# Variants of a minibinder against an alphaproteobacterial DUF1579 protein

The target is a DUF1579 domain-containing protein from Alphaproteobacteria.

Target sequence: MRLLKKLCFATTALVLFAPPASSQEPETAPVPRAVTALKGCWKGSGEVMGKAVTIALTAGPIAHDALFVVDAASVASADPTDRYAAHLIFGGADKDPARITGFWADSFGGAYTATGSGQVRADGFEMVYPYPDNDFVNRWHITPGQLTWQIVARDAKGVEQPFASYTLRTAACG

Starting binder sequence: MDSDKKFTLKELYELRLAFRKFKHGLYKLFEIRGFDPNNPEDREELIEIIEDFISDVEEVLKRREQ

Modelled complex:
Amino acid sequence: MRLLKKLCFATTALVLFAPPASSQEPETAPVPRAVTALKGCWKGSGEVMGKAVTIALTAGPIAHDALFVVDAASVASADPTDRYAAHLIFGGADKDPARITGFWADSFGGAYTATGSGQVRADGFEMVYPYPDNDFVNRWHITPGQLTWQIVARDAKGVEQPFASYTLRTAACG
Amino acid sequence: MDSDKKFTLKELYELRLAFRKFKHGLYKLFEIRGFDPNNPEDREELIEIIEDFISDVEEVLKRREQ
Repeated sequence: MRLLKKLCFATTALVLFAPPASSQEPETAPVPRAVTALKGCWKGSGEVMGKAVTIALTAGPIAHDALFVVDAASVASADPTDRYAAHLIFGGADKDPARITGFWADSFGGAYTATGSGQVRADGFEMVYPYPDNDFVNRWHITPGQLTWQIVARDAKGVEQPFASYTLRTAACG
Repeated sequence: MDSDKKFTLKELYELRLAFRKFKHGLYKLFEIRGFDPNNPEDREELIEIIEDFISDVEEVLKRREQ
């Protein structure tokens, strides 16, 4: 038992004087890098329920880097008064750096908000937002200078139906 | 004045939601439980599903007709 006591004392002393090698779990799980890779501004086009749109995203950290927001604004290509806006909030999950938490709020109003959960993927990430009649599965694919964002409705049998699809490129903010 | 506008994205989503609720209600009654056309309670439930769908659609259309 002498060896364990000496190890404990030496380990404690080294931790006190070394650059912080975190021996404590963070109290706030970090937002996964797959999500924060969206940081910046993006513009492009897409289709939602068969309706062509143009879209802009502004994405960045919020709440002292505890969370990350993607703010989306779109306009129907054939009707400039048909505008849409969404705030997508993302967080990390305790003890799982590949897990993503999320919250969806948009201009359809408070009755249509949803809490979501997701997973890091090789070239982006995936989110699931459950609704009473289906899940909306969001697939984000990020490459240098380009972003695709696809939304499918998934039923209880796992059958997917296209809902929205966007292709965007990096753009100047503002 | 002239209000033959195409459906907005929000209106399309609300109509889509109405259709999905209707389809889900029919699925539960016919495929899961097994609709019995001789059971008055089953007939009443079917009519309720249809009336809820009509009400949902009417609400979308009503907001357009100010």

All structures and effects on binding described here are a prediction model's estimates, plausible but never measured.

## 1. L12Y

The first mutant carries L12Y, in the binder's first helix, and is predicted to diminish binding severely. In the starting design, L12 lies against the target's M49 and K51, where a leucine can meet both the methionine and the aliphatic stem of the lysine. With tyrosine, the model cannot place the binder reliably, so there are no new contacts to inspect. A long, rigid ring may simply be the wrong shape for this spot. The starting design remains the incumbent.

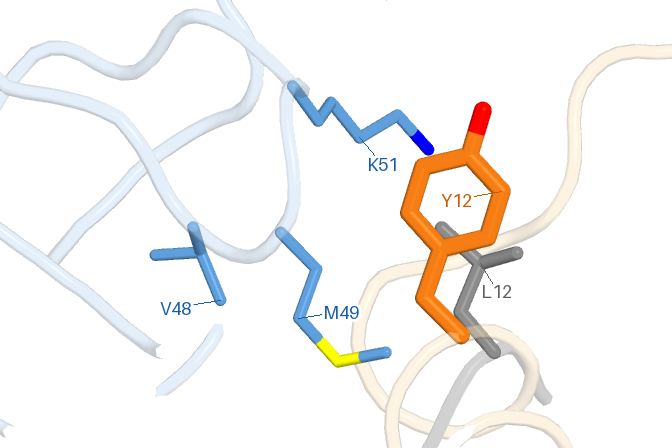
L12Y beside target residues V48, M49 and K51, with the old side chain in gray, the new one in orange and the target's residues in blue. Throughout, dashed lines are the polar contacts of just the one model drawn; the text goes by what most predictions agree on, which may be fewer bonds.

## 2. Y13W

Predicted affinity is far lower when the binder takes Y13W. The original tyrosine reaches from the first helix into a largely aromatic patch formed by the target's M49, F108, Y112, F136 and F163. Tryptophan would seem to suit that chemistry, yet the mutant yields no trustworthy complex. The likely inference is that the patch has room for a single ring and cannot accommodate the broader indole.

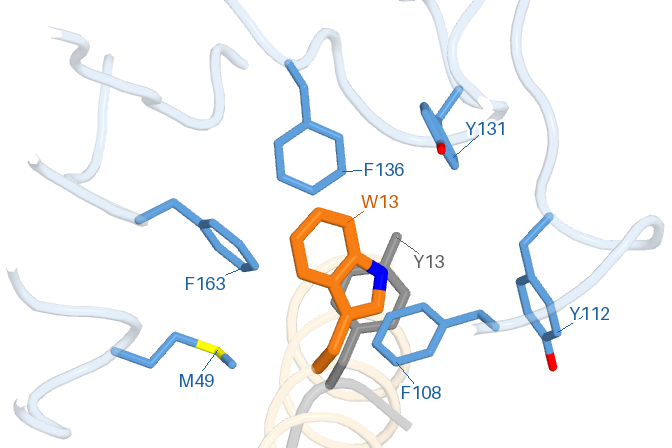
Y13W among target residues M49, F108, Y112, Y131, F136 and F163.

## 3. L12I

L12I is expected to hurt binding badly. The incumbent's leucine rests on the target's M49 and K51, whereas the isoleucine mutant has no well-defined binding mode. The two side chains are isomers of similar hydrophobicity, which points to shape: isoleucine branches right next to the helix backbone, and leucine one carbon farther out. Taken with L12Y, this suggests that the site needs a close fit that hydrophobicity alone does not supply.

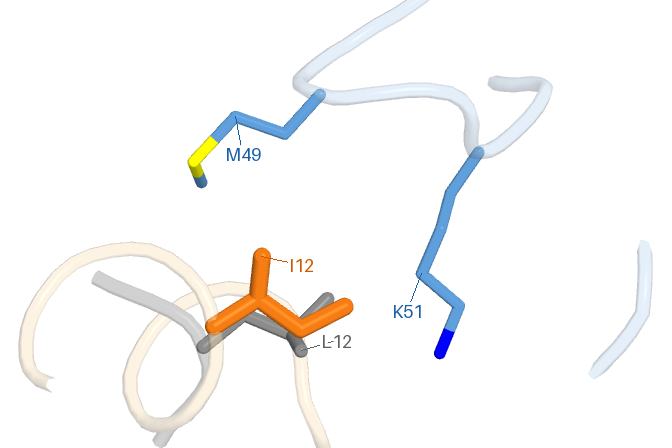
L12I with target residues M49 and K51.

## 4. R16V

With R16V, the design is much less likely to bind, by the model. Binder R16, a helical turn beyond Y13, hydrogen-bonds to the target's N134 and lies across its F136 and F163. Valine has no polar tip for that bond and is probably too short to cover the rings. It is also a poorer helix former. Any of these could contribute, but the mutant's placement is too uncertain to tell them apart.

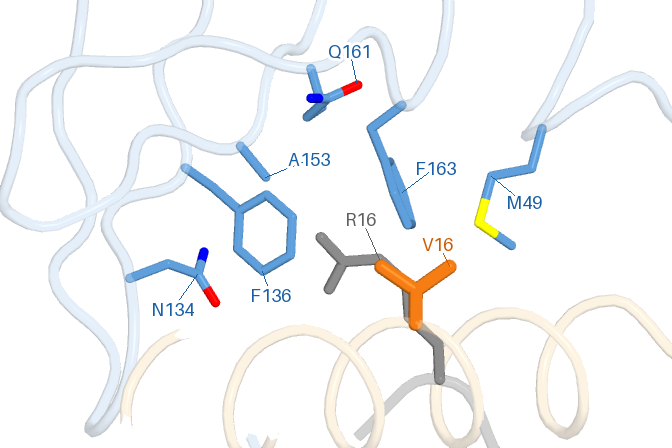
R16V with target residues M49, N134, F136, A153, Q161 and F163.

## 5. L9R

L9R, at the start of the binder's first helix, is predicted to be strongly deleterious. The leucine side chain sits against the target's V48 and K51, while its backbone hydrogen-bonds to target D82. No dependable arrangement emerges for the arginine mutant. Presumably a charged group is costly to tuck against valine, and the nearby target lysine may repel it as well.

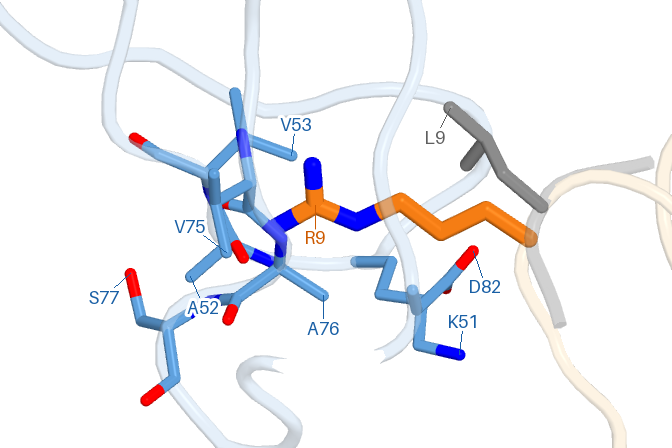
L9R, superimposed on the earlier design's pose, with target residues K51, A52, V53, V75, A76, S77 and D82.

## 6. L9K

The L9K mutant also has far lower predicted affinity than the incumbent. Lysine's methylene groups could in principle replace some of leucine's contact with the target's V48 and K51, but again the model fails to settle on a complex. The similar results for two differently shaped basic residues suggest that this position tolerates positive charge poorly.

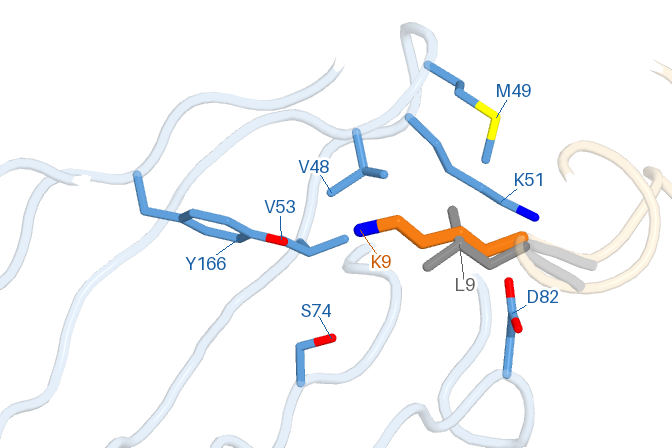
L9K, overlaid on the earlier design's pose, with target residues V48, M49, K51, V53, S74, D82 and Y166.

## 7. Y27W

Y27W, far along the binder's first helix, is predicted to be neutral. The tyrosine only grazes K157 in a target loop, and the tryptophan makes no consistent contact with the target. There is evidently little to lose at this edge of the interface, and the larger ring finds nothing new. The starting design stays as the incumbent.

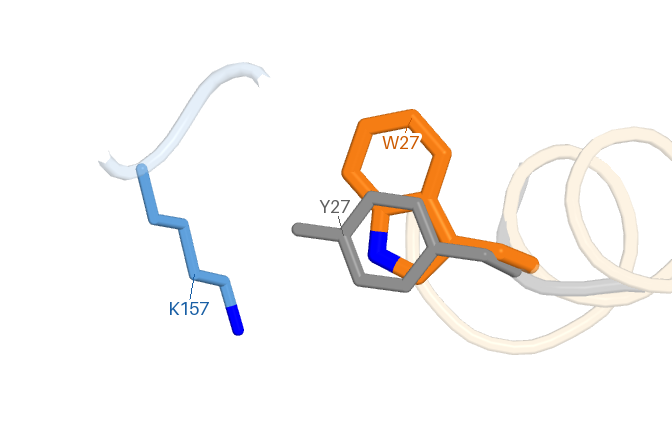
Y27W and target residue K157.

## 8. R16F

R16F is predicted to boost binding. The phenylalanine gives up arginine's hydrogen bond to target N134, but it keeps the contacts with the target's F136 and F163 and extends them to M49, A153 and Q161. Elsewhere, binder L9 now meets target V53 and binder L17 meets target F136. Binder R20 picks up target A153 while losing its contact with D133, including a hydrogen bond to that residue's backbone.

The comparison with R16V is useful, since both mutations remove the charge and the hydrogen bond. The difference probably lies in reach and shape, with a flat ring covering a mostly nonpolar surface that valine cannot span. R16F is carried forward in the new incumbent.

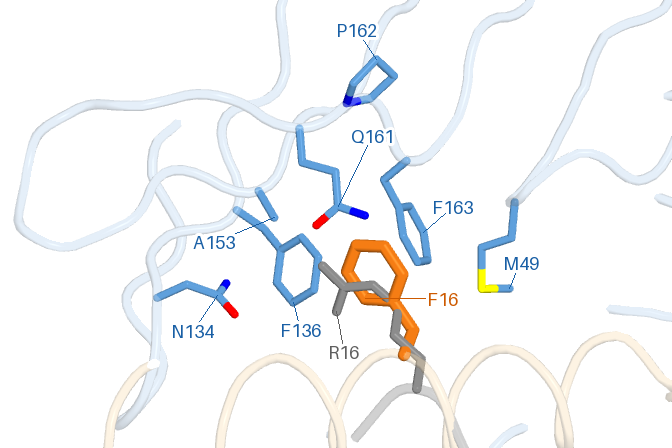
R16F among target residues M49, N134, F136, A153, Q161, P162 and F163.

## 9. Y27L

Adding Y27L leaves predicted affinity about where it was. In the R16F incumbent, binder Y27 leans on the target's A156 and K157, and leucine instead touches D155 and K157. This looks like an even trade along the same target loop. As with tryptophan, the identity of the side chain seems to matter little, and Y27 is retained.

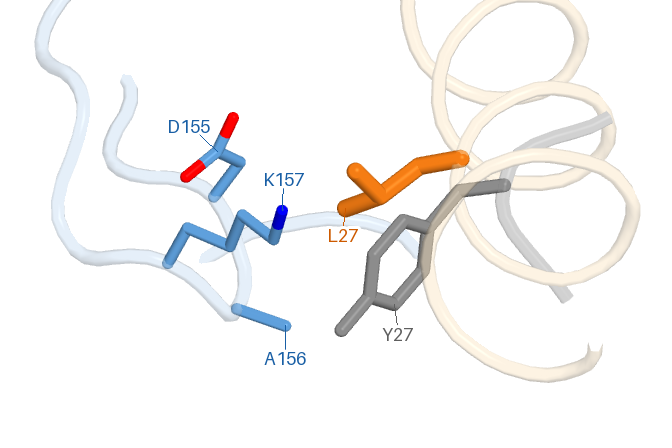
Y27L beside target residues D155, A156 and K157.

## 10. L9Y/Y13F

The double mutant L9Y/Y13F is about as likely to bind as the incumbent, by the model. Binder Y9 preserves leucine's contacts with the target's V48, K51, V53 and D82, along with the backbone hydrogen bond to D82. It also reaches target R83, Y84 and F108 and hydrogen-bonds to S74. Binder F13 occupies the same aromatic patch as Y13, exchanging a hydrogen bond to target Y131 for a packing contact.

Farther along the helix, binder H24 gains a hydrogen bond to target D133, binder R20 loses its bond to target N134, and binder Y27 parts from target A156. The wider footprint at position 9 thus brings no net predicted gain. Each mutation could be neutral, or their effects could cancel, and the pair is not kept.

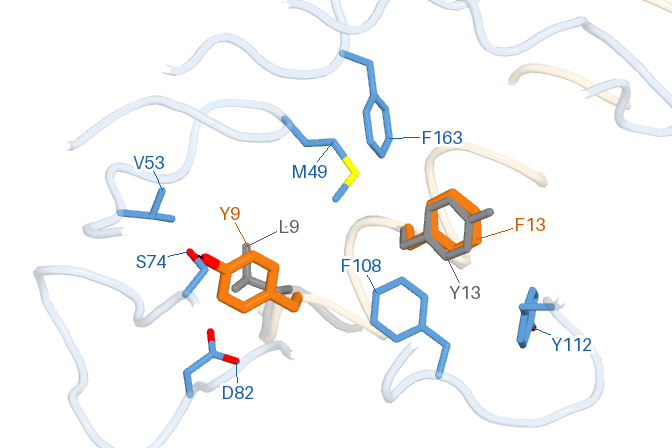
L9Y/Y13F with target residues M49, V53, S74, D82, F108, Y112 and F163.

## 11. R20S

R20S is expected to help binding. In the incumbent, R20 projects from the middle of the first helix, hydrogen-bonds to the target's N134 and Q161, and lies against N134 and A153. Serine makes only glancing contact with target D133 and N134, so its own interactions do not explain the result.

Its neighbors do gain, however: binder K23 now hydrogen-bonds to target Q161, and binder H24 to target D133. One reading is that removing the bulky arginine lets the next turn of the helix engage this polar rim. The incumbent becomes R16F/R20S.

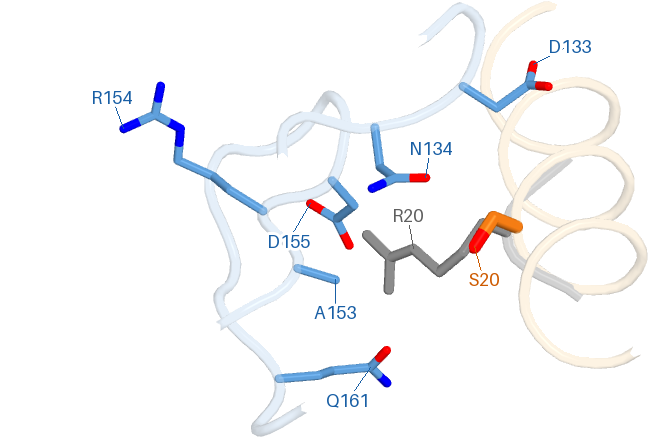
R20S with target residues D133, N134, A153, R154, D155 and Q161.

## 12. E14I

No appreciable change in binding is predicted for E14I. Position 14 is on the binder's first helix, next to the closely engaged Y13, but glutamate and isoleucine alike just brush the target's Y112. A hydrophobic side chain presumably earns little where it has so little target surface to cover. The incumbent keeps E14.

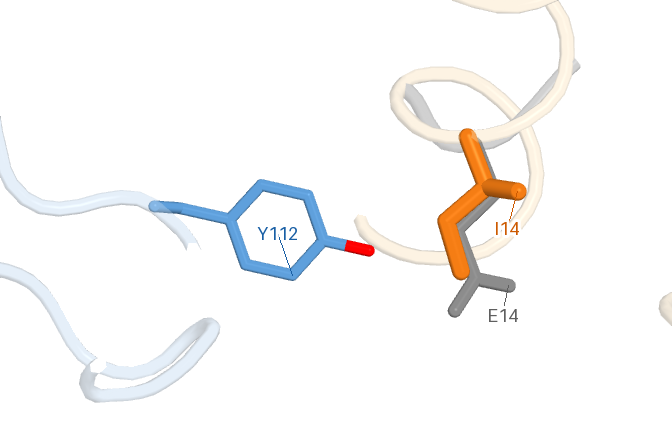
E14I and target residue Y112.

## 13. L9E/K10Y

Predicted affinity is lower for L9E/K10Y. Binder E9 retains the backbone hydrogen bond to target D82 and the contact with V48, but it trades leucine's packing against the target's K51, V53 and D82 for Y84 and F108. At binder position 10, tyrosine rests against target F108 just as lysine does. The hydrogen bond from binder K23 to target Q161 disappears.

A carboxylate in largely nonpolar surroundings is a plausible cause, consistent with the earlier charged residues at position 9. K10Y is not tested alone, though, so its share is unknown. Neither mutation is carried forward.

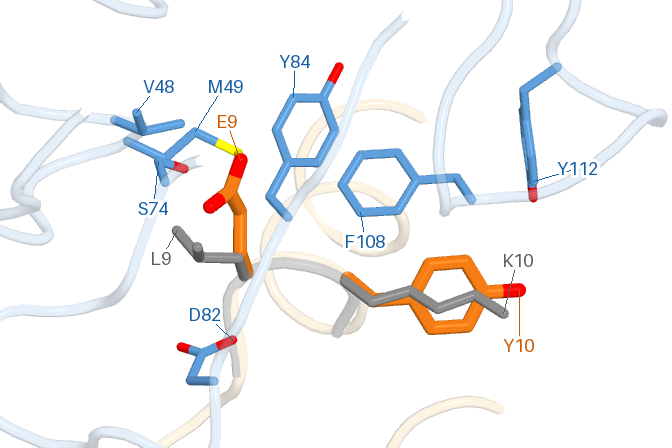
L9E/K10Y with target residues V48, M49, S74, D82, Y84, F108 and Y112.

## 14. L9D

L9D is predicted to diminish binding sharply. The aspartate forms a salt bridge with target K51, touches F108 and keeps the backbone hydrogen bond to D82, while binder E14 gains a hydrogen bond to target Y112. Against that, leucine's nonpolar contacts with the target's V48 and V53 are gone, and the new carboxylate sits close to the like charge of D82.

The salt bridge apparently cannot pay for the lost packing and the repulsion. With both acidic and basic residues faring poorly, position 9 seems to need an uncharged side chain with some hydrophobic bulk. The incumbent is unchanged.

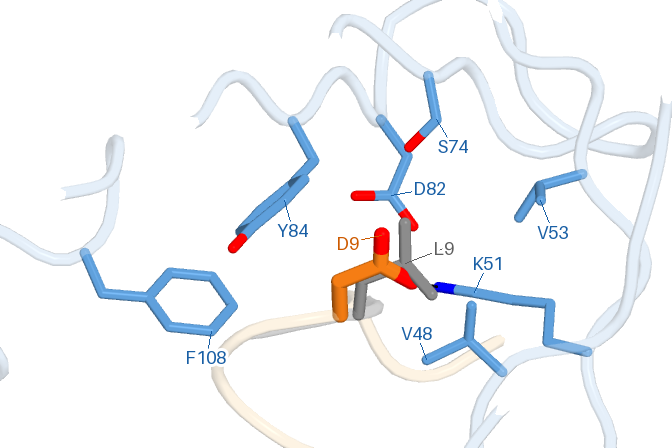
L9D with target residues V48, K51, V53, S74, D82, Y84 and F108.

## 15. Y13F/K62R

Together, Y13F/K62R are predicted to be beneficial. Binder F13 keeps tyrosine's contacts with the target's M49, F108, Y112, F136 and F163 and adds Y131. Binder K10 also recovers a hydrogen bond to the backbone of target F108 that is present in the starting design. Position 62, on the binder's second helix, has no persistent contact with the target as either lysine or arginine.

In the R16F/R20S background, Y13 no longer hydrogen-bonds to target Y131, so shedding the hydroxyl may cost little and let the ring fit better. That makes Y13F the easier mutation to rationalize, but no mutant isolates it, and its earlier pairing with L9Y is predicted to be neutral. Both Y13F and K62R pass into the new incumbent.

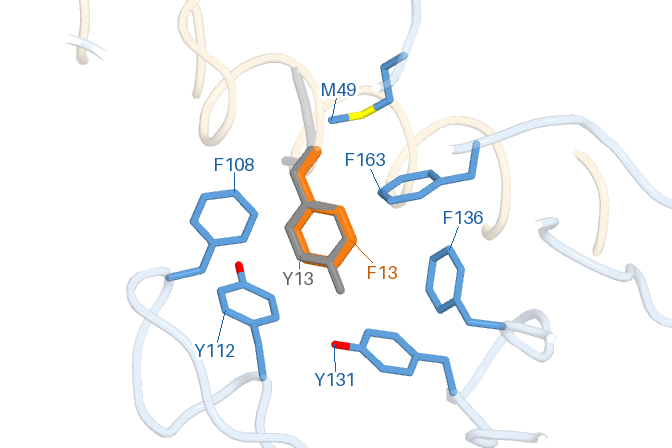
Y13F among target residues M49, F108, Y112, Y131, F136 and F163.

## 16. K10P/F13L

K10P/F13L makes the design less likely to bind, by the model. Binder P10 still touches target F108 but lacks lysine's hydrogen bond to that residue's backbone. Binder L13 holds on to the target's M49, F108, Y112 and F163 while losing Y131 and F136. In addition, binder L9 separates from target V53, and binder L17 from target Y131.

Leucine probably underfills the aromatic patch, and proline, which cannot donate a hydrogen bond, may also alter the first turn of the helix. The two effects cannot be separated here, and the incumbent stands.

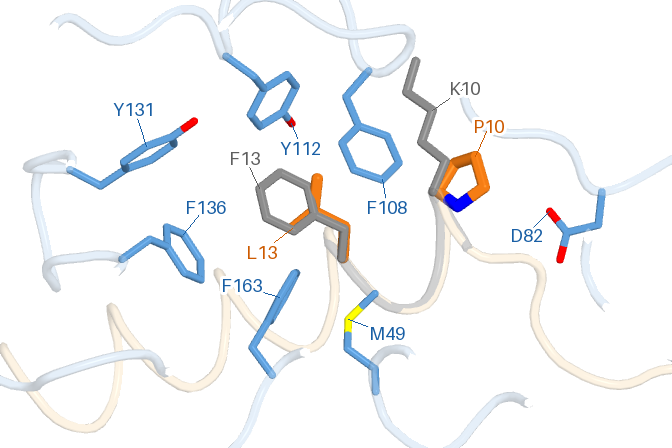
K10P/F13L with target residues M49, D82, F108, Y112, Y131, F136 and F163.

## The final design and what the target wants

The top-ranked variant in the series is Y13F/R16F/R20S/K62R, with a confidently modelled interface and much higher predicted affinity than the starting design.

Final binder sequence: MDSDKKFTLKELFELFLAFSKFKHGLYKLFEIRGFDPNNPEDREELIEIIEDFISDVEEVLRRREQ

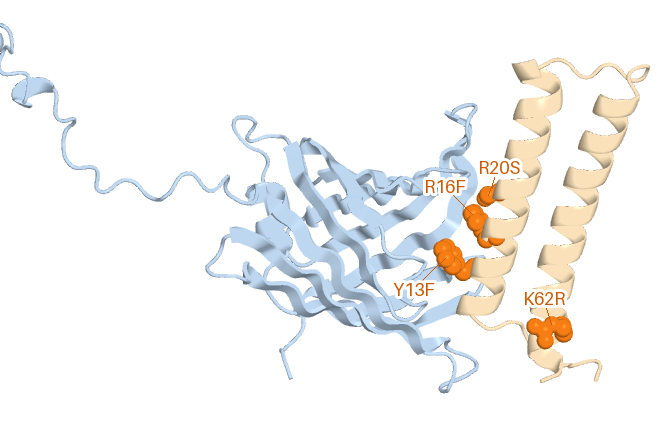
The whole final complex, with the target in pale blue, the binder in pale orange and the side chains that differ from the start as orange spheres.

The predictions favor a binder whose first helix presents a closely fitted hydrophobic face, built on positions 9, 12, 13 and 16 and supported by L17. Single aromatic rings at 13 and 16 suit the target surface around M49, F136 and F163. Phenylalanine is the best residue tried at 16, and either phenylalanine or tyrosine serves at 13. Leucine is preferred at 12 and suits 9, where tyrosine is also tolerated alongside Y13F.

Polar contacts flank this core. At one end, the backbones of binder F7 and L9 hydrogen-bond to target K51 and D82, respectively, and binder K10 bonds to the backbone of target F108. At the other, the model prefers a small serine to arginine at binder position 20, with K23 bonding to target Q161, H24 bonding to target D133, and E31 forming a salt bridge with target K157. Binder positions 14 and 27 appear indifferent to the substitutions tried.

The predictions argue most strongly against a charge of either sign at binder position 9, tyrosine or isoleucine at 12, a ring as large as tryptophan's at 13, and a side chain as short as valine at 16.